The binder covers a methionine-rich helical stretch and nearby loops on its target, a cytosolic fatty-acid binding domain protein from Eucarida. It is a 74-residue minibinder with three helices. All structures and outcomes here are computed predictions about the interface, not measurements.

Target: MRPIAIVSPSSSDASLLPGCSYPSTKMAKIAGTFNMTSSEGFDDFMKEIGVGMMMRKLGSTSKPEVTFAQKGDEWTMKTSTAMKTTEIKFMLGQEFDESTVDGRECKTTFTMEGDNLVQLQKSKGKEVKYTRSFSDTEMTMVCESNGVKCSRVYKRA

Starting binder: NQEEEEIKFLKALVDKAKGLPNEAIIEILKFLFALIAEVKDDPGSKKLFKFFKKLVKRLKKILKKRKKEEEKNQ

Predicted complex (target, then binder):
């Protein structure tokens, strides 16, 4: 039996396409440039993950710009401040080695959990999770480790 | 140790400051002033306090020299 008429692109057949879902439009909102507008709880979060006093002050006085770009299956996350620009490349679901600005050496994955981009960093004795949600106007990043949370909000440029 | 690595980072940051625009140097100064505020009332951090003040002095010297050079070229 051939389901030819069922997979026709007319009217109701979108539900038969592999991988098609309404959340796929939310992944399109990841790409772009975002400038930080607010930060709450970041110093306490940095203390929890073991960031030293000097790097905590660097983090607290910086307002980074973050750019996500996609080329095929490869994503680039570029983070820029007046003092430093860093860039990491990733593919969803594929673990890689990340050296963080605060000096941690992590095994890191990026995945989608619903409409959110989730970065999980595993280092010696610590797990750090960043959950990024996206809209037409904003990106909100929730940072979490061992029950300590912070929230950082960026406006889409 | 972690403090030693952070000190090395700060030294490298200030050593490269001559290649940075004024706006970036001003942001580094704001950062150093926040560090100074954190340690100024702690007797156990006198070495760090003096170190941060020395870095501030170096950055201010760069900005002063640039201002003099701009005035000469007007």
């Amino acid at each position: 039996m051939r389901p030819i008429a069922i997979v026709s692109p007319s009217s109701s057949d979108a539900s038969l396409l592999p991988g098609c879902s309404y959340p796929s439009t939310k992944m399109a909102k990841i790409a772009g440039t975002f400038n930080m507008t607010s930060s709450e709880g970041f110093d306490d979060f940095m203390k929890e993950i073991g960031v030293g006093m000097m790097m905590r002050k660097l983090g607290s006085t910086s307002k980074p710009e973050v750019t996500f770009a996609q080329k095929g299956d490869e994503w680039t996350m570029k983070t820029s401040t007046a003092m430093k620009t860093t860039e990491i490349k990733f593919m969803l679901g594929q673990e890689f080695d990340e050296s963080t600005v605060d000096g941690r050496e992590c095994k890191t994955t990026f995945t989608m959990e619903g409409d959110n981009l989730v970065q999980l960093q595993k280092s010696k004795g610590k797990e750090v999770k960043y959950t990024r949600s996206f809209s037409d106007t904003e990106m909100t990043m929730v940072c979490e480790s061992n029950g300590v949370k912070c929230s950082r909000v960026y406006k889409r440029a | 140790n972690q403090e030693e690595e952070e000190i090395k980072f700060l030294k490298a940051l200030v050593d490269k400051a001559k290649g940075l625009p004024n706006e970036a140097i001003i942001e580094i100064l704001k950062f150093l002033f926040a560090l100074i505020a954190e340690v100024k009332d702690d007797p156990g951090s006198k070495k760090l306090f003096k170190f941060f003040k020395k870095l501030v002095k170096r950055l201010k010297k760069i900005l002063k020299k640039r201002k003099k050079e701009e005035e000469k070229n007007q």

Each variant is made from the parent, meaning the best design so far, and compared with it. Changes are always in the binder, and the residues named as contact partners always belong to the target.

Is A24D+E27H+L35K predicted to bind more tightly than the parent? Binder Ala24 and Glu27 rest against target Ala82, while Leu35 meets Met53, Met54 and Lys57.

Result: No, predicted binding is far weaker, and no reliable pose emerges. Lys35 may put a charge in a greasy patch beside the target's own lysine, though the three changes cannot be separated.

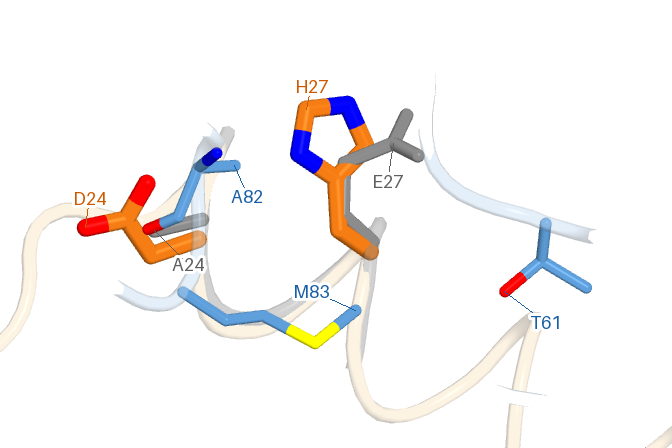
E27H and A24D laid onto the parent's pose near target Thr61, Ala82 and Met83, with old side chains gray, new ones orange and target residues blue. Dashes in these pictures mark polar contacts in a single prediction; the discussion ignores those that don't recur across predictions.

Could E6D+E27D+E38D cost the binder some of its predicted grip? Glu6 touches Gly52, Met54 and Met55, hydrogen-bonding to the Met55 backbone. Glu27 meets Ala82, and Glu38 lies against Met53 and forms a salt bridge with Lys57.

Result: Yes, the modelled grip loosens. Asp6 loses Gly52 and the hydrogen bond, Asp27 only grazes the target, and Asp38 keeps the salt bridge but loses Met53. Aspartate, one carbon shorter, probably lacks the reach.

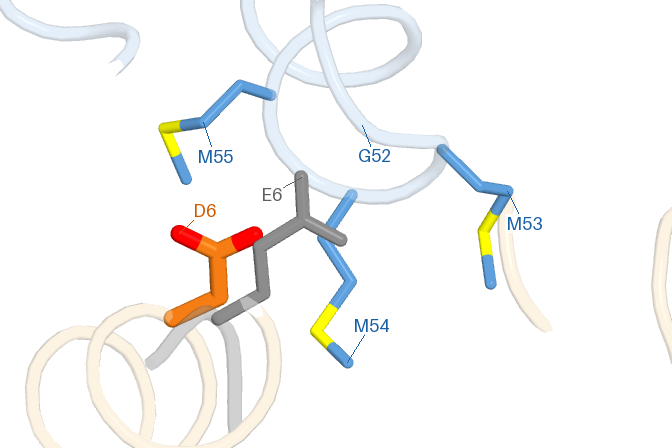
E6D beside target Gly52, Met53, Met54 and Met55.

Does L10V+A34E+L35W leave the target bound more firmly in the model? Leu10 contacts Met54, Ala34 skims Lys57 and Thr61, and Leu35 sits against Met53, Met54 and Lys57.

Result: No, much less firmly, with no dependable predicted pose. Tryptophan may be too bulky for position 35, and the shorter Val10 may fall short of Met54.

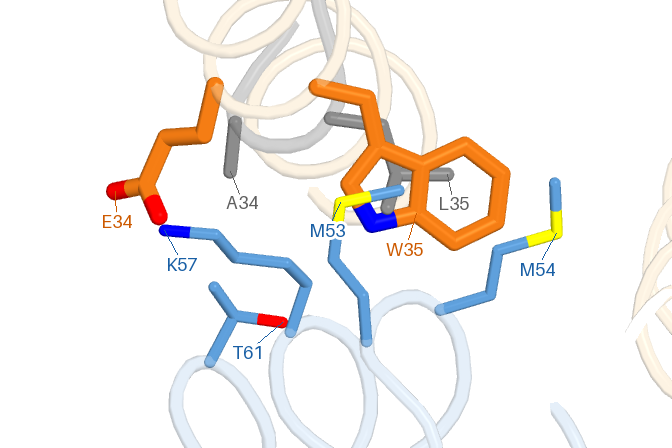
L35W and A34E with target Met53, Met54, Lys57 and Thr61.

Would you expect F9Y+A24D+F31A to destabilise the complex? Phe9 lies against Met55 and Leu58, Ala24 against Ala82, and Phe31 against Lys57, Leu58 and Met83.

Result: No, the complex is predicted to be stabilised, and this variant becomes the parent. Tyr9 and Asp24 keep the old partners, while Ala31 meets Leu58 and Thr61. Binder Leu10 and Leu13 now reach Leu58, and Lys30 reaches Thr61, although some contacts elsewhere lapse. Removing the large ring may let the helices settle closer around Leu58, but the credit belongs to the set.

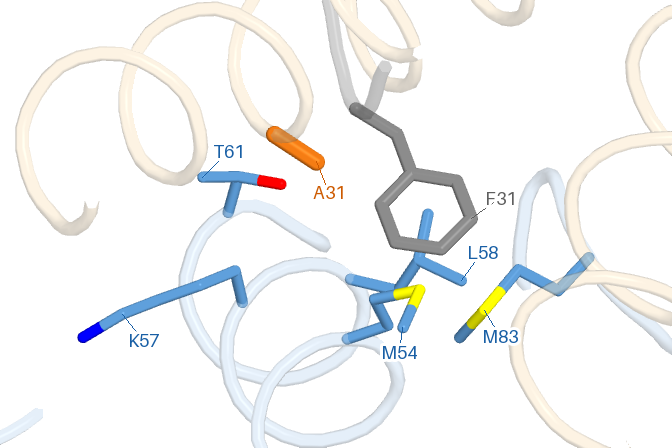
F31A among target Met54, Lys57, Leu58, Thr61 and Met83.

Is I7T+A37Q+K65R worth making? Ile7 leans on Met54, while Ala37 and Lys65 have no lasting contact with the target.

Result: Probably not. Predicted binding falls sharply and the pose becomes uncertain. Only position 7 is at the interface, so a smaller, polar threonine against methionine is the likeliest cause.

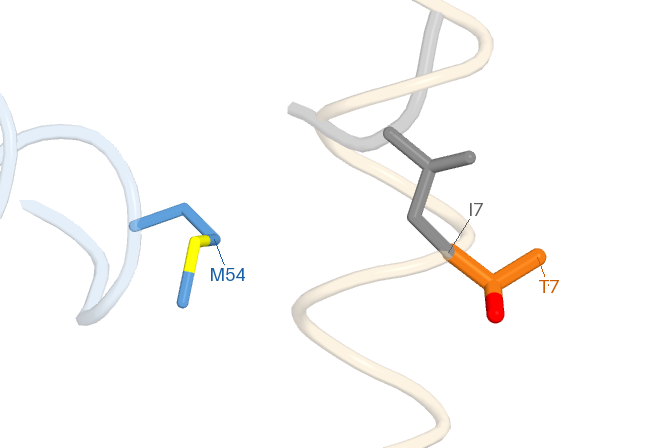
I7T next to target Met54.

Is D24W+E27Y+K30T predicted to be better, worse or the same for binding? Asp24 and Glu27 touch Ala82. The Glu27 backbone hydrogen-bonds to Thr61, which Lys30 also contacts.

Result: Worse, by the prediction. All these contacts persist and binder Ala31 adds Lys57, so the contacts do not explain the decline. The two large rings find no new partners.

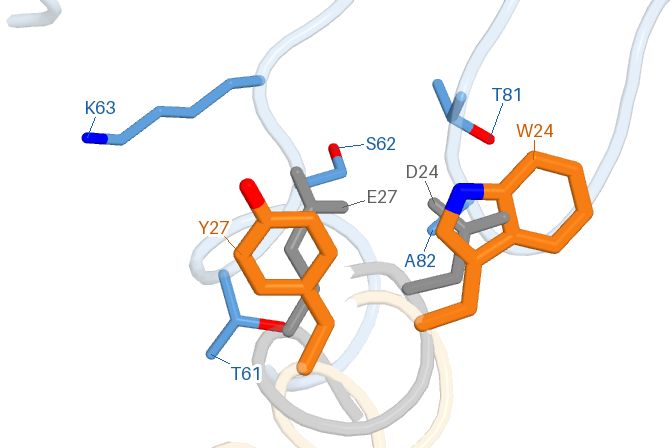
E27Y and D24W near target Thr61, Ser62, Lys63, Thr81 and Ala82.

Does the model have E27R+A31V+L35W binding more tightly than the parent? Glu27 engages Thr61 and Ala82, Ala31 meets Leu58 and Thr61, and Leu35 contacts Met53, Met54 and Lys57.

Result: No, predicted binding is much weaker, without a trustworthy pose. All three side chains grow, which may crowd the second helix away from the target. Trp35 again accompanies a large loss.

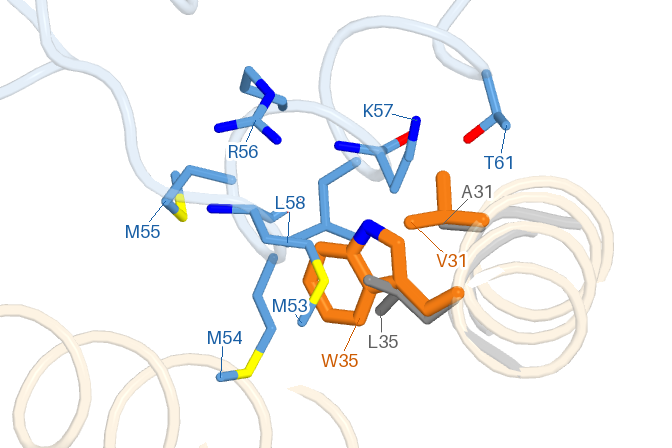
L35W and A31V laid onto the parent's pose along target Met53 to Leu58 and Thr61.

Could E3L+E27M+V39G loosen the predicted grip? Glu3 brushes Met54, Glu27 engages Thr61 and Ala82, and Val39 rests on Met53.

Result: Yes, the modelled grip loosens greatly. Leu3 still only brushes Met54, Met27 trades Ala82 for Ser62, and Gly39 loses Met53. Despite gains elsewhere, binder Glu38 also loses Met53, and Leu10 loses Met54. Glycine removes a nonpolar side chain and tends to weaken helices, which may unsettle this end of the interface.

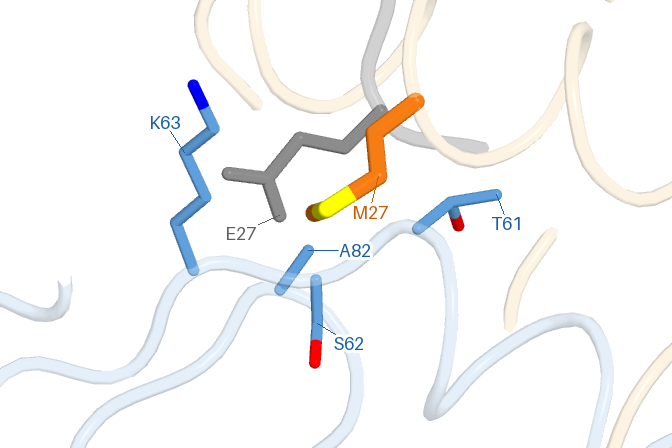
E27M near target Thr61, Ser62, Lys63 and Ala82.

Would Y9H+E38S be expected to hold the target more firmly? Tyr9 covers Met55 and Leu58, while Glu38 touches Met53 and pairs with the charge of Lys57.

Result: No, less firmly in the prediction. His9 merely grazes Met55, and Ser38 makes faint contacts with no salt bridge. Losing both the broad nonpolar ring and the charge pair plausibly accounts for the drop.

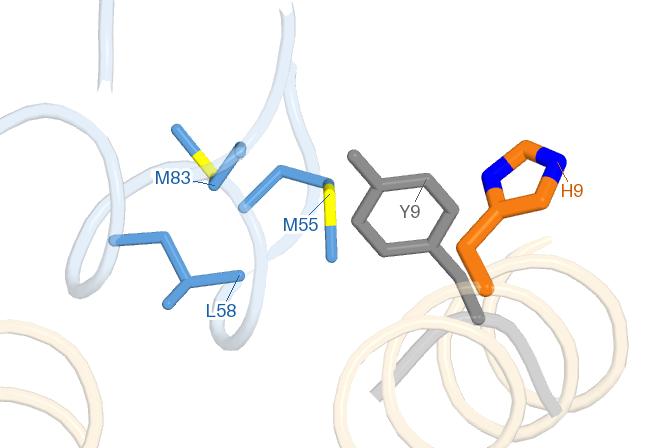
Y9H with target Met55, Leu58 and Met83.

Would you expect L35W+L48V+F52Y to destabilise the complex? Leu35 contacts Met53, Met54 and Lys57. From the third helix, Phe52 presses on the same two methionines and Leu48 touches them lightly.

Result: Yes, strong destabilisation is predicted, and no pose is convincing. Trp35 has now accompanied this outcome with three different sets of changes, suggesting that it does not fit. The Tyr52 hydroxyl may also suit the methionines poorly.

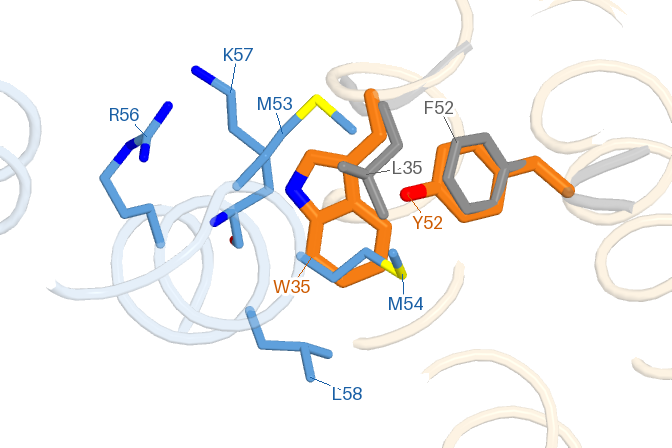
L35W and F52Y laid onto the parent's pose by target Met53, Met54, Arg56, Lys57 and Leu58.

Is E3N+E6R worth trying? Glu3 brushes Met54. Glu6 lies along Gly52, Met54 and Met55 and hydrogen-bonds to the backbone of Gly52 and Met54.

Result: Probably not, as a steep fall in binding is predicted and the pose is unresolved. Backbone NH groups at the start of a helix welcome a carboxylate. Arginine, positive and itself a hydrogen-bond donor, probably cannot take over that role.

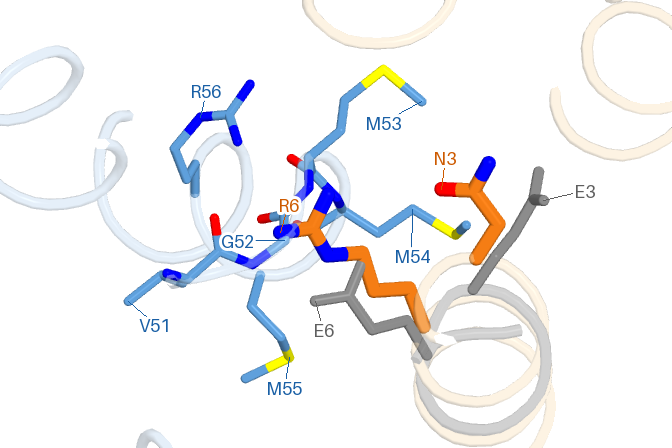
E6R and E3N laid onto the parent's pose beside target Val51 to Arg56.

Is E3L+L35I better, worse or the same for predicted binding? Glu3 makes only glancing contact with Met54, and Leu35 nestles against Met53, Met54 and Lys57.

Result: Far worse in the model. Leu3 now rests on Met54 and Ile35 keeps all three partners, but binder Val39 and Phe52 lose Met53, and Leu13 loses Leu58. Isoleucine branches closer to the backbone and may shift the helices. However, E3L also appeared in an earlier large loss, so either change could be responsible.

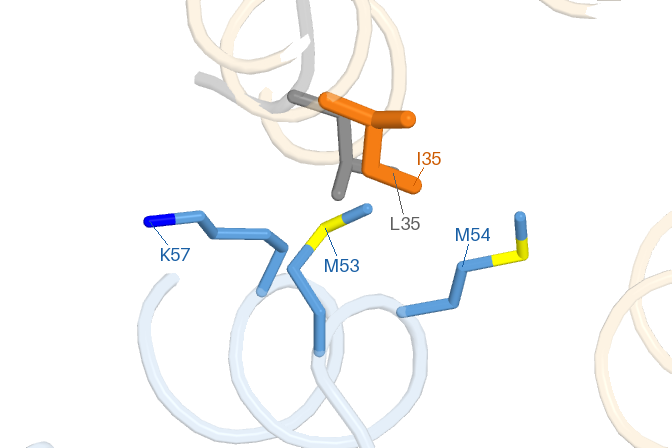
L35I against target Met53, Met54 and Lys57.

Is L20K+I36V predicted to bind more tightly than the parent? Leu20, in a binder loop, just reaches Ala82, and Ile36 stays clear of the target.

Result: Yes, predicted binding is tighter, and this variant is the new parent. Lys20 hydrogen-bonds to the Ala82 backbone, while Val36 remains out of contact. Binder Ile28 regains Met83, although Lys30 and Ala34 lose their contacts. Lysine's long reach and amino group suit an exposed loop carbonyl, making L20K the likelier contributor.

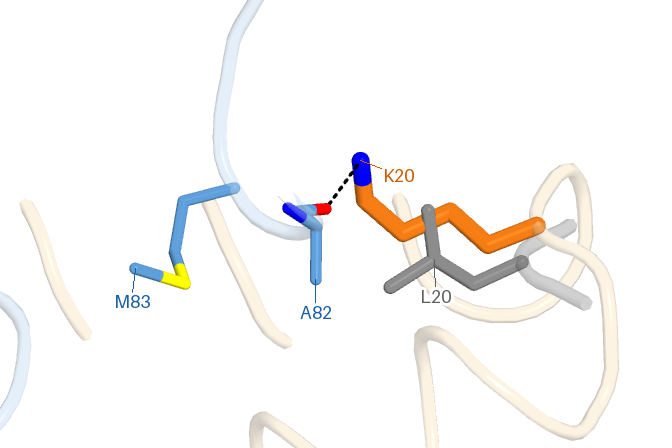
L20K beside target Ala82 and Met83.

Could N22A+A34D+I62V cost any predicted grip? Ala34 skims Lys57, while Asn22 and Ile62 make no sustained contact.

Result: No, the modelled grip stays about as before, and the parent is kept. Asp34 skims Lys57 and Thr61 without forming a salt bridge, and the other two positions stay off the target. All three appear too peripheral to matter much here.

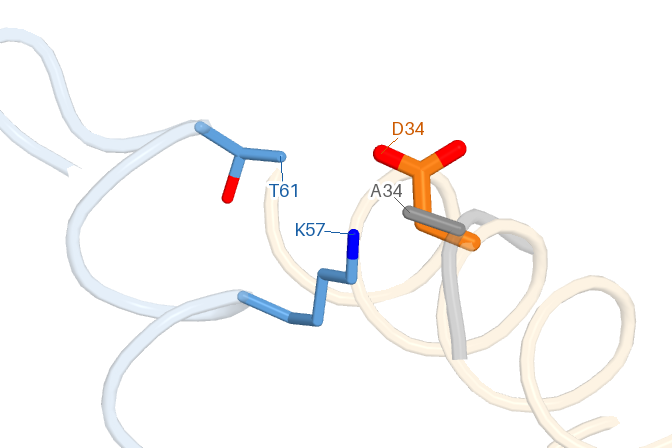
A34D near target Lys57 and Thr61.

Does D24M+E27A leave the target more firmly bound in the prediction? Asp24 and Glu27 both touch Ala82, and in this parent Glu27 hydrogen-bonds to the backbone of target Lys63.

Result: No, the predicted hold is less firm. Met24 adds Met83, but Ala27 loses its hydrogen bond and only grazes Ala82 and Met83. Binder Lys20 also loses its bond to Ala82. Alanine may leave position 27 underfilled, or Met24 may displace the lysine.

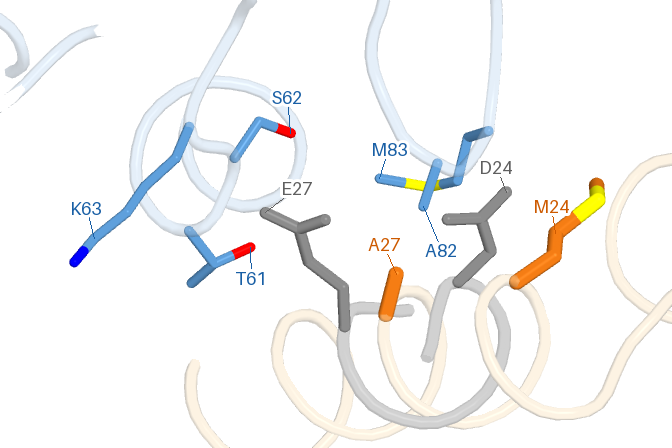
E27A and D24M near target Thr61, Ser62, Lys63, Ala82 and Met83.

Would you expect K8A+A34D to destabilise the complex? Lys8 has no regular partner on the target, and Ala34 lightly touches Lys57.

Result: No, predicted stability is about the same, so the parent stands. Ala8 makes no contact, and Asp34 again just skims Lys57 and Thr61, consistent with both lying outside the main interface.

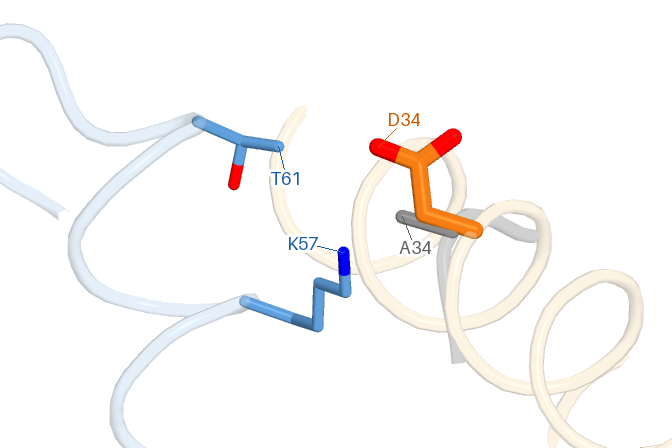
A34D alongside target Lys57 and Thr61.

Is E27V+L63K worth making? Glu27 touches Ala82 and hydrogen-bonds to the backbone of target Lys63. The binder's own Leu63 is out of contact.

Result: Not for binding, as little change is expected, and the parent stays. Val27 gives up the hydrogen bond but sits against Thr61 and Ala82. Binder Lys63 makes no contact, and Ile28 loses Met83. Compact nonpolar contact may roughly repay the lost bond.

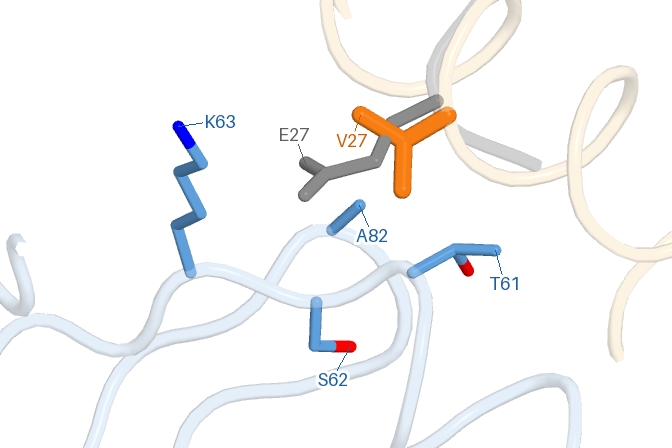
E27V among target Thr61, Ser62, Lys63 and Ala82.

Is K8A+E27V+A34D predicted to bind better, worse or the same? Lys8 is off the target, Glu27 engages Ala82 and the Lys63 backbone, and Ala34 skims Lys57.

Result: Better in the model, and all three changes are kept. Val27 again meets Thr61 and Ala82, Asp34 stays marginal, and Ala8 touches nothing. Each change appeared earlier in a neutral variant, and the contacts do not explain why this combination gains. Small benefits may add up, or L63K may have masked a gain from Val27.

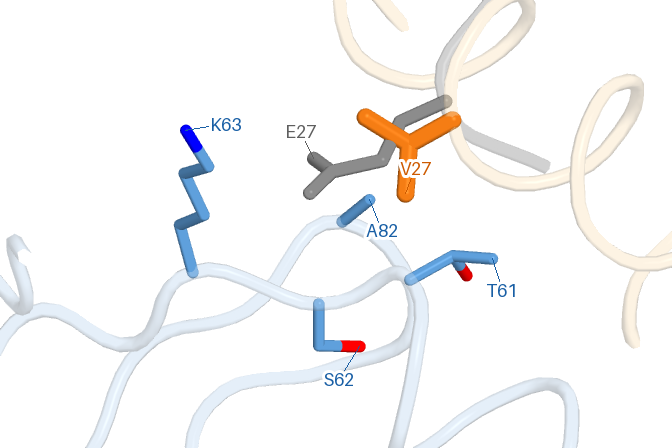
E27V with target Thr61, Ser62, Lys63 and Ala82.

This variant is the best overall, carrying K8A+F9Y+L20K+A24D+E27V+F31A+A34D+I36V. It is predicted to bind far better than the start, with a confidently modelled interface.

Final binder: NQEEEEIAYLKALVDKAKGKPNEDIIVILKALFDLVAEVKDDPGSKKLFKFFKKLVKRLKKILKKRKKEEEKNQ

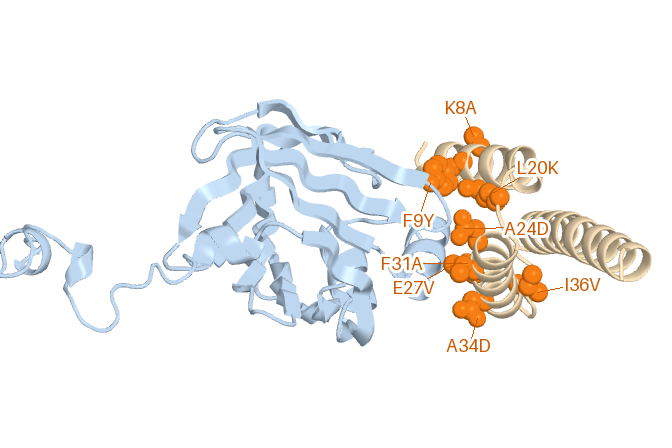
The whole final complex, with the target pale blue, the binder pale orange and side chains that differ from the start as orange spheres.

The predictions favor a closely fitted nonpolar face over target Met53, Met54, Met55 and Leu58. Binder Ile7, Leu10, Leu13, Leu35, Val39 and Phe52 supply it, along with a broad aromatic ring at position 9. Toward target Thr61 and Ala82, the best design uses compact side chains, with alanine at 31 and valine at 27.

Around that face, the predictions favor polar side chains with enough reach. Binder Gln2 bonds to the target backbone at Gly50, Glu6 at Gly52 and Met54, and Lys20 at Ala82 and Met83, while Glu38 forms a salt bridge with target Lys57.

They disfavor replacing Leu35, whether with tryptophan, lysine or isoleucine, and shortening Glu6 or Glu38 or reversing the charge at 6. Large side chains at 24 and 27, and smaller ones at 7, 9, 10 and 39, also accompany predicted losses. Because every variant combines changes, these preferences for single positions remain inferences.